The target is a bacterial YafQ family toxin from a type II toxin-antitoxin system.

Target sequence: MYKIKILKGYKKQYKKLSVDNQMLVDNIVQKLANNERLEEKYQDHKLKGEYKDFRECHIKPDLLLVYQKQENLLILTCVSVGSHSDLFG

Starting minibinder: MIDLTEAEKRSLRGLTLAMLATGWEPQDVVAEFVKMSESERLYIMEILREQAPTRPKAQRFLAAVEAADRALQ

In silico complex, binder last:
């Protein structure tokens, strides 16, 4: 079980989501914190480049969660959440 | 305050680069920065200084966190 760490940028982005999308994100974050494997449809994968240990998953086709799991510390850090254009645009 | 381990350095580097790559603004970075230890703050500024010559967003992040760090001194 991982301790959930919420960062300011994530919190600000999360507040912009609809209540329904907040609930979907929270469900996935809780599964990740419990070390549950995500279903293939969520397309959970490592970010490219120098973002070692950072991952992205698709809660919906255009609702992305960027997170880090530090297995040695048992910390799950929520970094960013939003549409592709919100995060990368 | 204990110096950063190599694992902590790698994590902070990854976090800093992720903030640069995703929709964070300078004030969001400052909000996290001021909660960190002195060792963590110094290392993040080092990373931002490495990135700033080629990344305008890193220049903006660096300016903001340097100002915040001076206010903490």
């Amino acid at each position: 079980m991982y301790k959930i760490k919420i960062l300011k940028g994530y919190k600000k982005q999360y507040k912009k989501l609809s209540v329904d999308n907040q609930m979907l994100v929270d469900n996935i974050v809780q599964k990740l914190a419990n070390n549950e494997r995500l279903e293939e449809k969520y397309q959970d994968h490592k970010l490219k480049g120098e973002y070692k240990d950072f991952r992205e998953c698709h809660i919906k086709p255009d609702l992305l969660l960027v997170y880090q799991k530090q297995e040695n510390l048992l910390i799950l850090t929520c970094v960013s959440v939003g549409s592709h254009s919100d995060l990368f645009g | 305050m204990i110096d950063l381990t190599e694992a902590e350095k790698r994590s902070l580097r990854g976090l800093t680069l992720a903030m640069l790559a995703t929709g964070w603004e300078p004030q969001d970075v400052v909000a996290e920065f001021v909660k960190m230890s002195e060792s963590e703050r110094l290392y993040i500024m080092e990373i931002l200084r490495e990135q700033a010559p080629t990344r305008p967003k890193a220049q903006r992040f660096l300016a903001a966190v340097e100002a915040a760090d001076r206010a903490l001194q």

Every structure and binding effect described here is computed rather than measured.

## Round 1: G23L

Is the binder predicted to bind better with G23L? No, far worse, so the starting design remains the reference, the design to be mutated and compared against. Gly23, in a binder loop, forms a backbone-to-backbone hydrogen bond with target Leu87. With leucine there, the binder cannot be placed reliably on the target. The loop may need a shape that glycine adopts easily, or may lack room for a side chain.

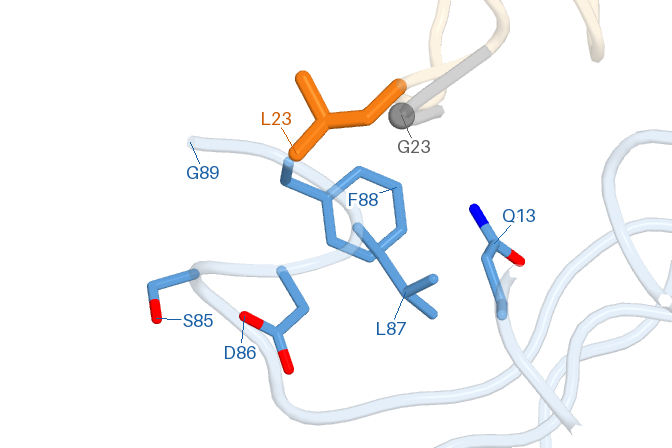
G23L, with the old residue in gray, the new one in orange, and target residues including Leu87 and Phe88 in blue. Here and below, any dashes link polar atoms that lie close in one sampled model; the description keeps to bonds found in a majority of the models.

## Round 2: G14Y

After the G14Y mutation, does predicted binding go down? Yes, it goes down, and the reference stays. Gly14, in the binder's first helix, only grazes target Glu50, Tyr51 and Phe54. The tyrosine variant has no well-defined binding arrangement, perhaps because its ring keeps the helix from approaching closely.

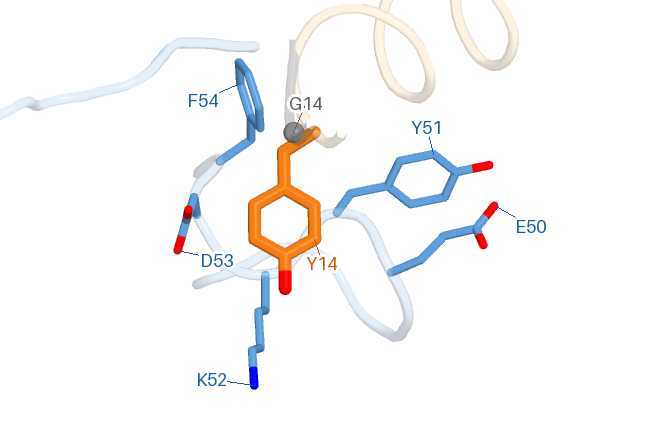
G14Y beside target residues Glu50 through Phe54.

## Round 3: T22D

How is modelled binding affected by T22D? Very negatively, and the mutation is dropped. Thr22, in the binder's loop, hydrogen-bonds to target Ser80 and rests against Phe88. Aspartate leaves the complex uncertain. It probably puts a charge in a sheltered spot suited to threonine's hydroxyl and methyl groups.

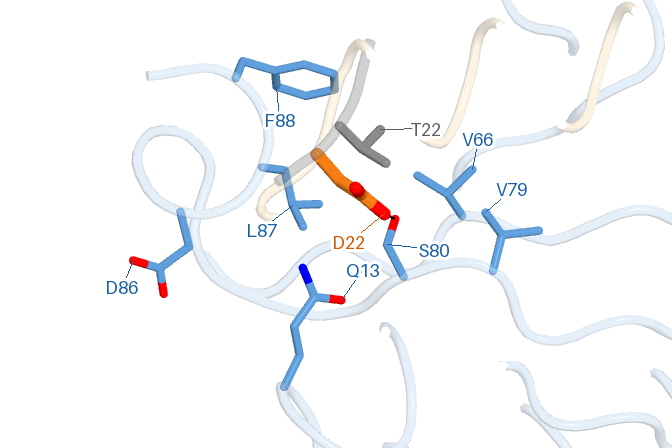
T22D near target Ser80, Leu87 and Phe88.

## Round 4: R10S

Is predicted binding lost with R10S? No, it improves, and this variant becomes the reference. Arg10, in the binder's first helix, holds its positive charge close to that of target Lys52. The small, neutral serine only brushes that lysine, so the gain plausibly comes from relieving repulsion.

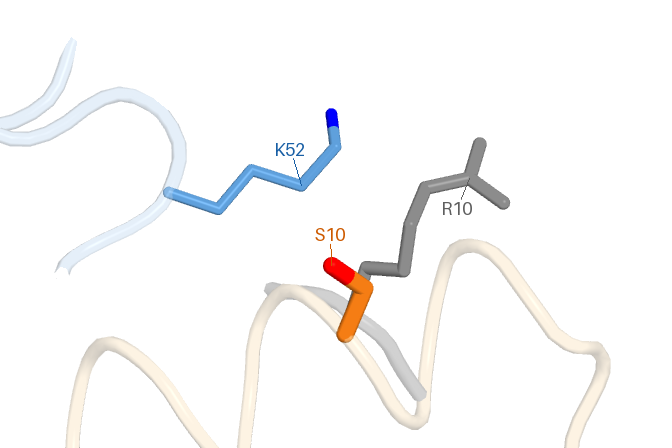
R10S next to target Lys52.

## Round 5: G14W

Does G14W weaken the computed interaction? Yes, greatly, so glycine stays. In the reference, binder Gly14 lightly touches target Glu50, Tyr51, Lys52 and Phe54, whereas tryptophan yields no dependable placement. Together with the tyrosine result, this suggests that there is too little space here for an aromatic ring.

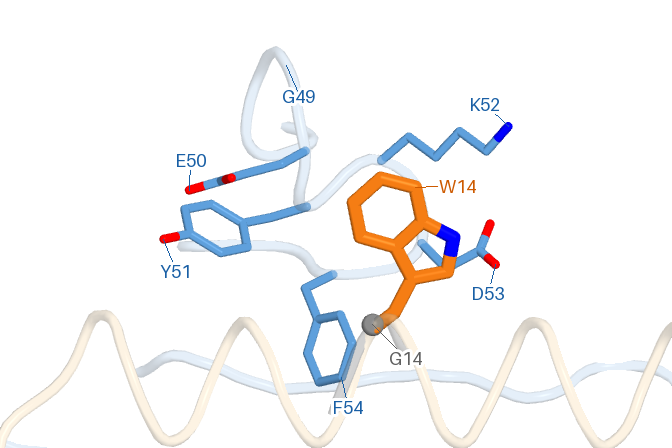
G14W beside target residues Gly49 through Phe54.

## Round 6: T22Q

Is the binder expected to bind better with T22Q? No, far worse, and the reference holds. Binder Thr22 lies against target Ser80 and Phe88 and hydrogen-bonds to Ser80, while its backbone bonds to Gln13 and Ser80. No convincing complex emerges with glutamine. Since glutamine is neutral, charge alone cannot explain both losses at this position, and threonine's compact, branched shape probably matters.

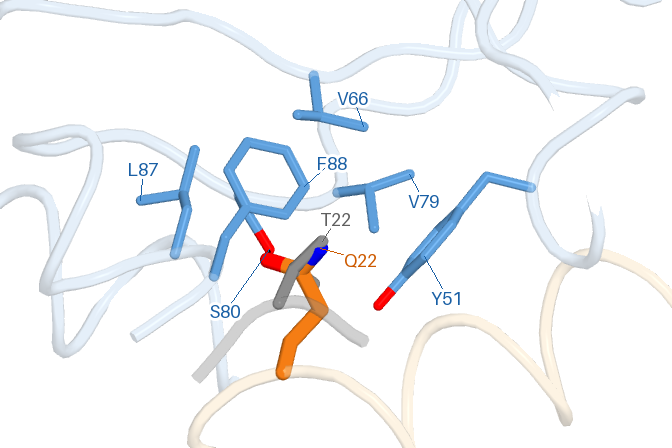
T22Q among target Val79, Ser80, Leu87 and Phe88.

## Round 7: W24S

Does predicted binding fall after W24S? Yes, steeply, and the mutation is set aside. Trp24, in the binder's loop, lies against target Leu7, Gly9 and Val79, with hydrogen bonds to Ser80 and the Val79 backbone. With serine, the binder's position is unresolved. So short a side chain presumably cannot cover the same surface or reach the same partners.

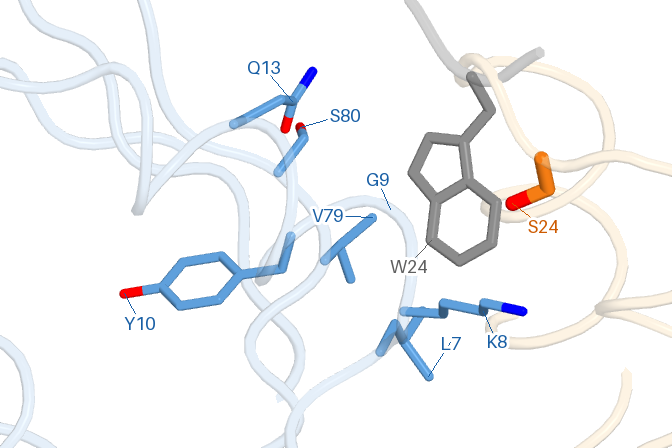
W24S with target Leu7, Gly9, Val79 and Ser80.

## Round 8: E32L

What does E32L do to modelled binding? It lowers it sharply, leaving the reference unchanged. Glu32, in the binder's second helix, contacts target Leu7 and Lys8 and hydrogen-bonds to the Lys8 backbone. The leucine variant finds no trustworthy fit. Its side chain cannot accept a hydrogen bond, which may leave the target backbone without a partner.

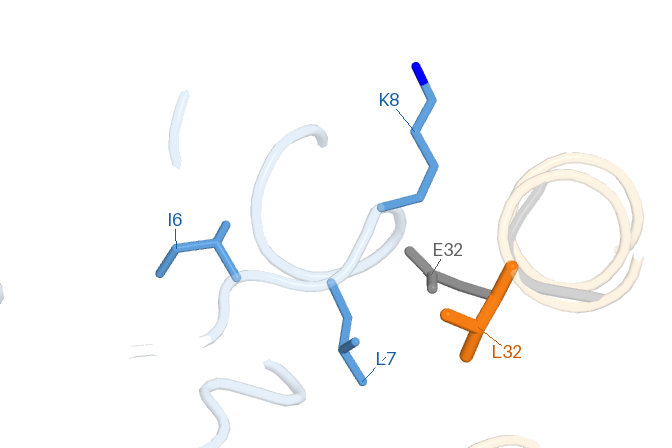
E32L, laid onto the reference's pose, near target Ile6, Leu7 and Lys8.

## Round 9: W24E

Is binding predicted to be lost with W24E? Yes, it declines severely, and tryptophan is retained. Binder Trp24 bridges the target's Leu7 and Gly9 to Val79 and Ser80, but glutamate gives no clear bound structure. It likely offers too little nonpolar surface, and it cannot donate a hydrogen bond as the ring's NH does.

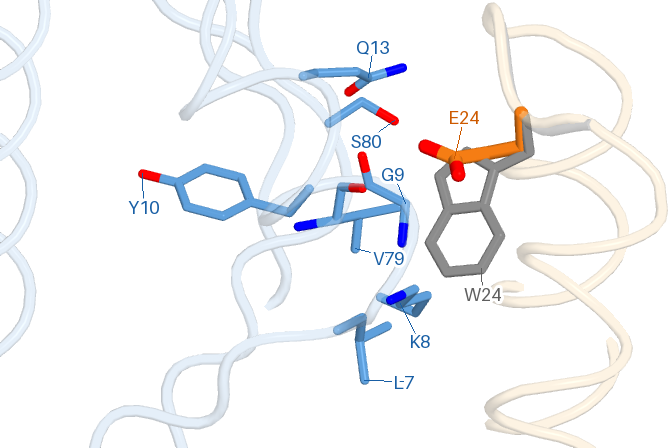
W24E, superimposed on the reference's pose, with target Leu7, Gly9, Val79 and Ser80.

## Round 10: E32D

Does E32D weaken the predicted interaction? Yes, it does, so glutamate stays. Binder Asp32 still touches target Leu7 and Lys8 and still bonds to the Lys8 backbone, so the contacts do not explain the decline. The shorter side chain may make them with poorer geometry.

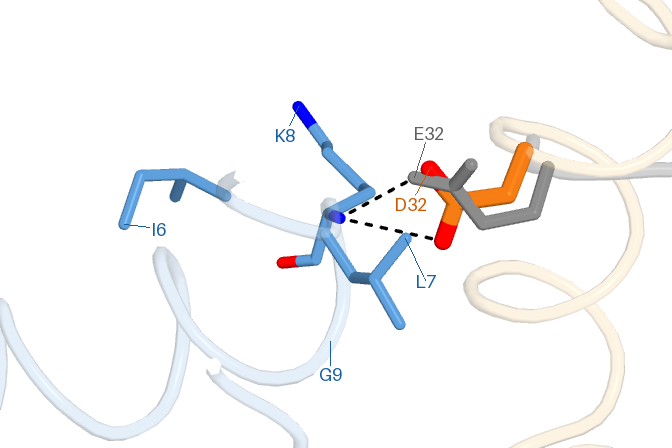
E32D beside target residues Ile6 through Gly9.

## Round 11: A21K

Is the binder predicted to bind better with A21K? Yes, better, and the mutation joins R10S in the reference. Ala21, in the binder's first helix, touches target Tyr51. Lysine keeps that contact and also reaches Phe88. Its long hydrocarbon stem may lie along these aromatic rings while its charged tip stays in water.

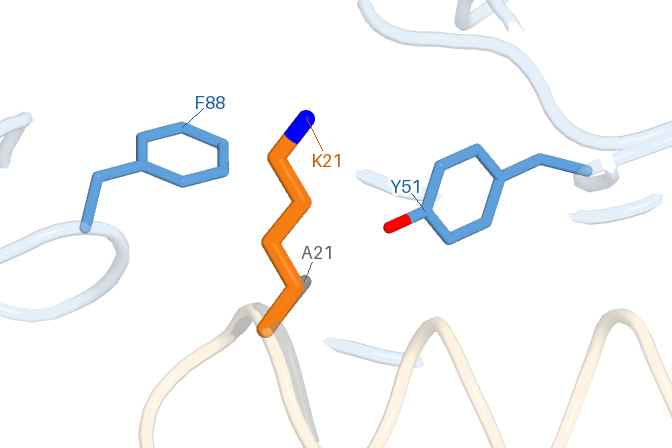
A21K with target Tyr51 and Phe88.

## Round 12: L15E

After L15E, does computed binding go down? Yes, a long way, and the reference stands. Leu15, in the binder's first helix, nestles against target Phe54 and Val79. With glutamate, no reliable complex is found, probably because burying a charge against these nonpolar residues is costly.

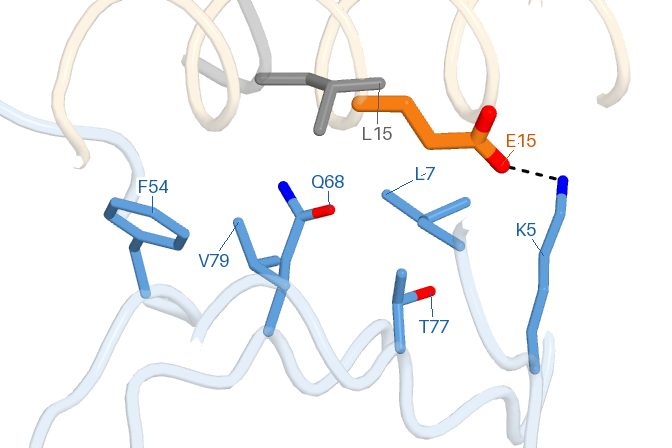
L15E near target Phe54, Gln68 and Val79.

## Round 13: R13A

How is predicted binding affected by R13A? It hardly changes, and the reference keeps arginine. Arg13, in the binder's first helix, forms a salt bridge with target Glu50, while alanine makes no persistent contact. The bridge seems to contribute little, as is common when water competes for both charges.

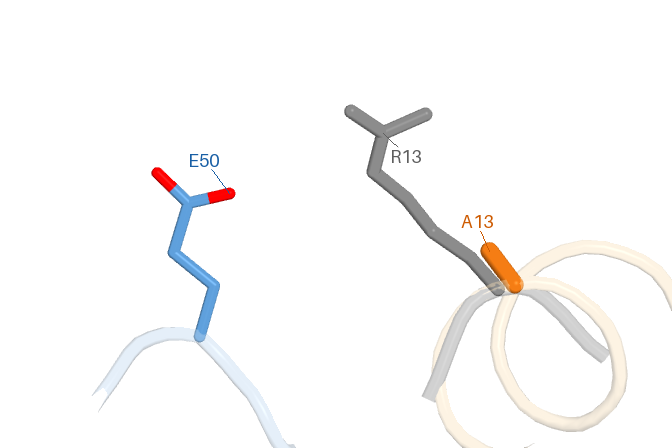
R13A next to target Glu50.

## Round 14: A18I

Is modelled binding lost with A18I? No, it gains greatly, and the mutation enters the reference alongside R10S and A21K. Ala18, in the binder's first helix, touches target Tyr51 and Phe54. Isoleucine keeps both contacts and extends to Val66 and Val79, apparently filling a hydrophobic hollow.

Elsewhere, binder Ser10 gains hydrogen bonds to target Lys52 and Asp53, binder Thr22 settles against target Leu87, and binder Ser11 loses its bond to target Gln70. Some of the benefit may come from these adjustments.

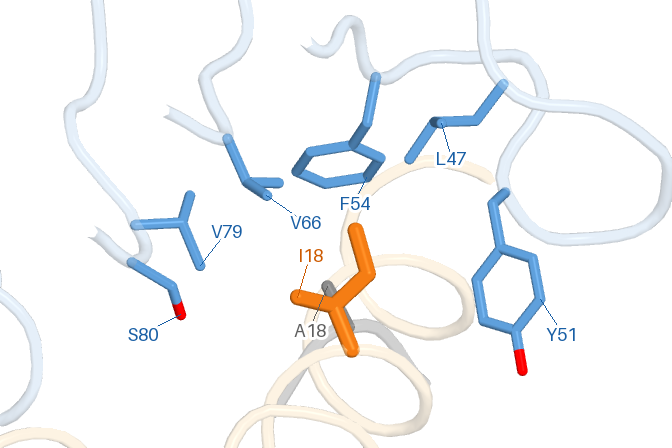
A18I among target Tyr51, Phe54, Val66 and Val79.

## Round 15: D28S

Does D28S weaken the predicted interaction? No, it is essentially unaffected, and the reference is unchanged. Asp28, in the binder's second helix, contacts target Lys8, Gly9 and Lys12, forming a salt bridge with the last. Serine retains only the Lys8 contact, but binder Glu25 now pairs with target Lys12, which may compensate.

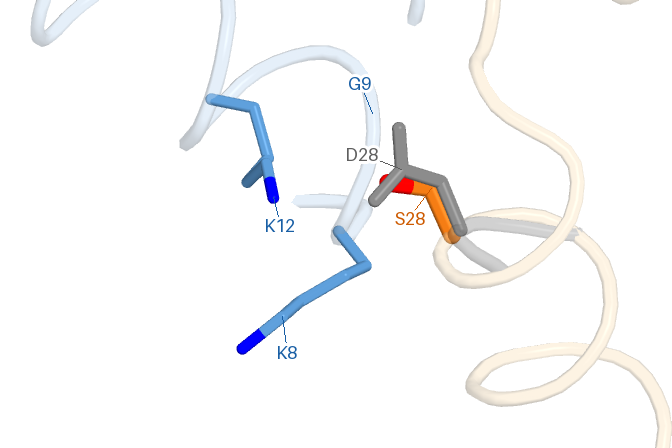
D28S with target Lys8, Gly9 and Lys12.

## Round 16: W24Q

Is the binder expected to bind better with W24Q? No, far worse, so the mutation is not kept. Binder Gln24 preserves the hydrogen bonds to target Ser80 and the Val79 backbone and still touches Gly9, but loses Leu7. The binder's first helix also gives up the hydrogen bonds from Ser10 to target Lys52 and from Ser11 to target Gln68, along with the contact of Leu15 with target Val79. Hydrogen bonding at position 24 thus appears insufficient, and the serine, glutamate and glutamine results all point to a need for the broad ring.

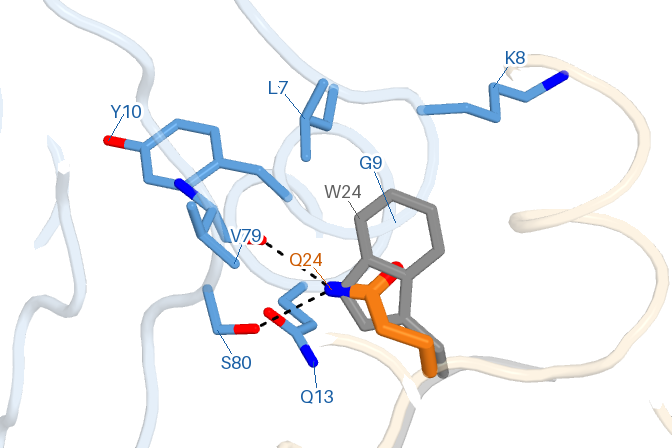
W24Q with target Leu7, Gly9, Val79 and Ser80.

## What the target wants

The best design carries R10S, A18I and A21K, and is predicted to bind far better than the start, with a confidently modelled interface.

Final sequence: MIDLTEAEKSSLRGLTLIMLKTGWEPQDVVAEFVKMSESERLYIMEILREQAPTRPKAQRFLAAVEAADRALQ

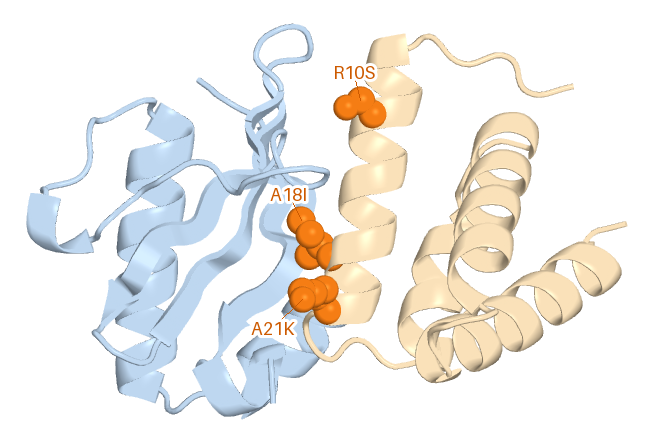
The whole final complex, with the target in pale blue, the binder in pale orange, and side chains that differ from the start as orange spheres.

Along the binder's first helix, the predictions favor nonpolar side chains facing the target patch of Tyr51, Phe54, Val66 and Val79: isoleucine over alanine at 18, and leucine over glutamate at 15. Added bulk is not welcome everywhere, since glycine at 14 outranks both aromatic replacements. A small, neutral residue is preferred at 10, near target Lys52. Lysine is preferred to alanine at 21, beside target Tyr51, although its contact with Phe88 does not persist in the final model.

In the binder's loop, the predictions favor Thr22 against target Ser80 and Phe88, glycine at 23, and Trp24, which combines a broad ring against target Leu7 with hydrogen bonding. Every replacement tried at these positions brings a large predicted loss. In the second helix, glutamate at 32, bonded to the target's Lys8 backbone, is favored over both the shorter aspartate and the nonpolar leucine. The salt bridges from binder Arg13 and Asp28 each appear dispensable when removed singly.

Overall, the predictions favor a binder that fills the hydrophobic patch and preserves the loop, while avoiding a positive charge at 10, large rings at 14, acidic residues at 15 and 22, and smaller polar substitutes for Trp24.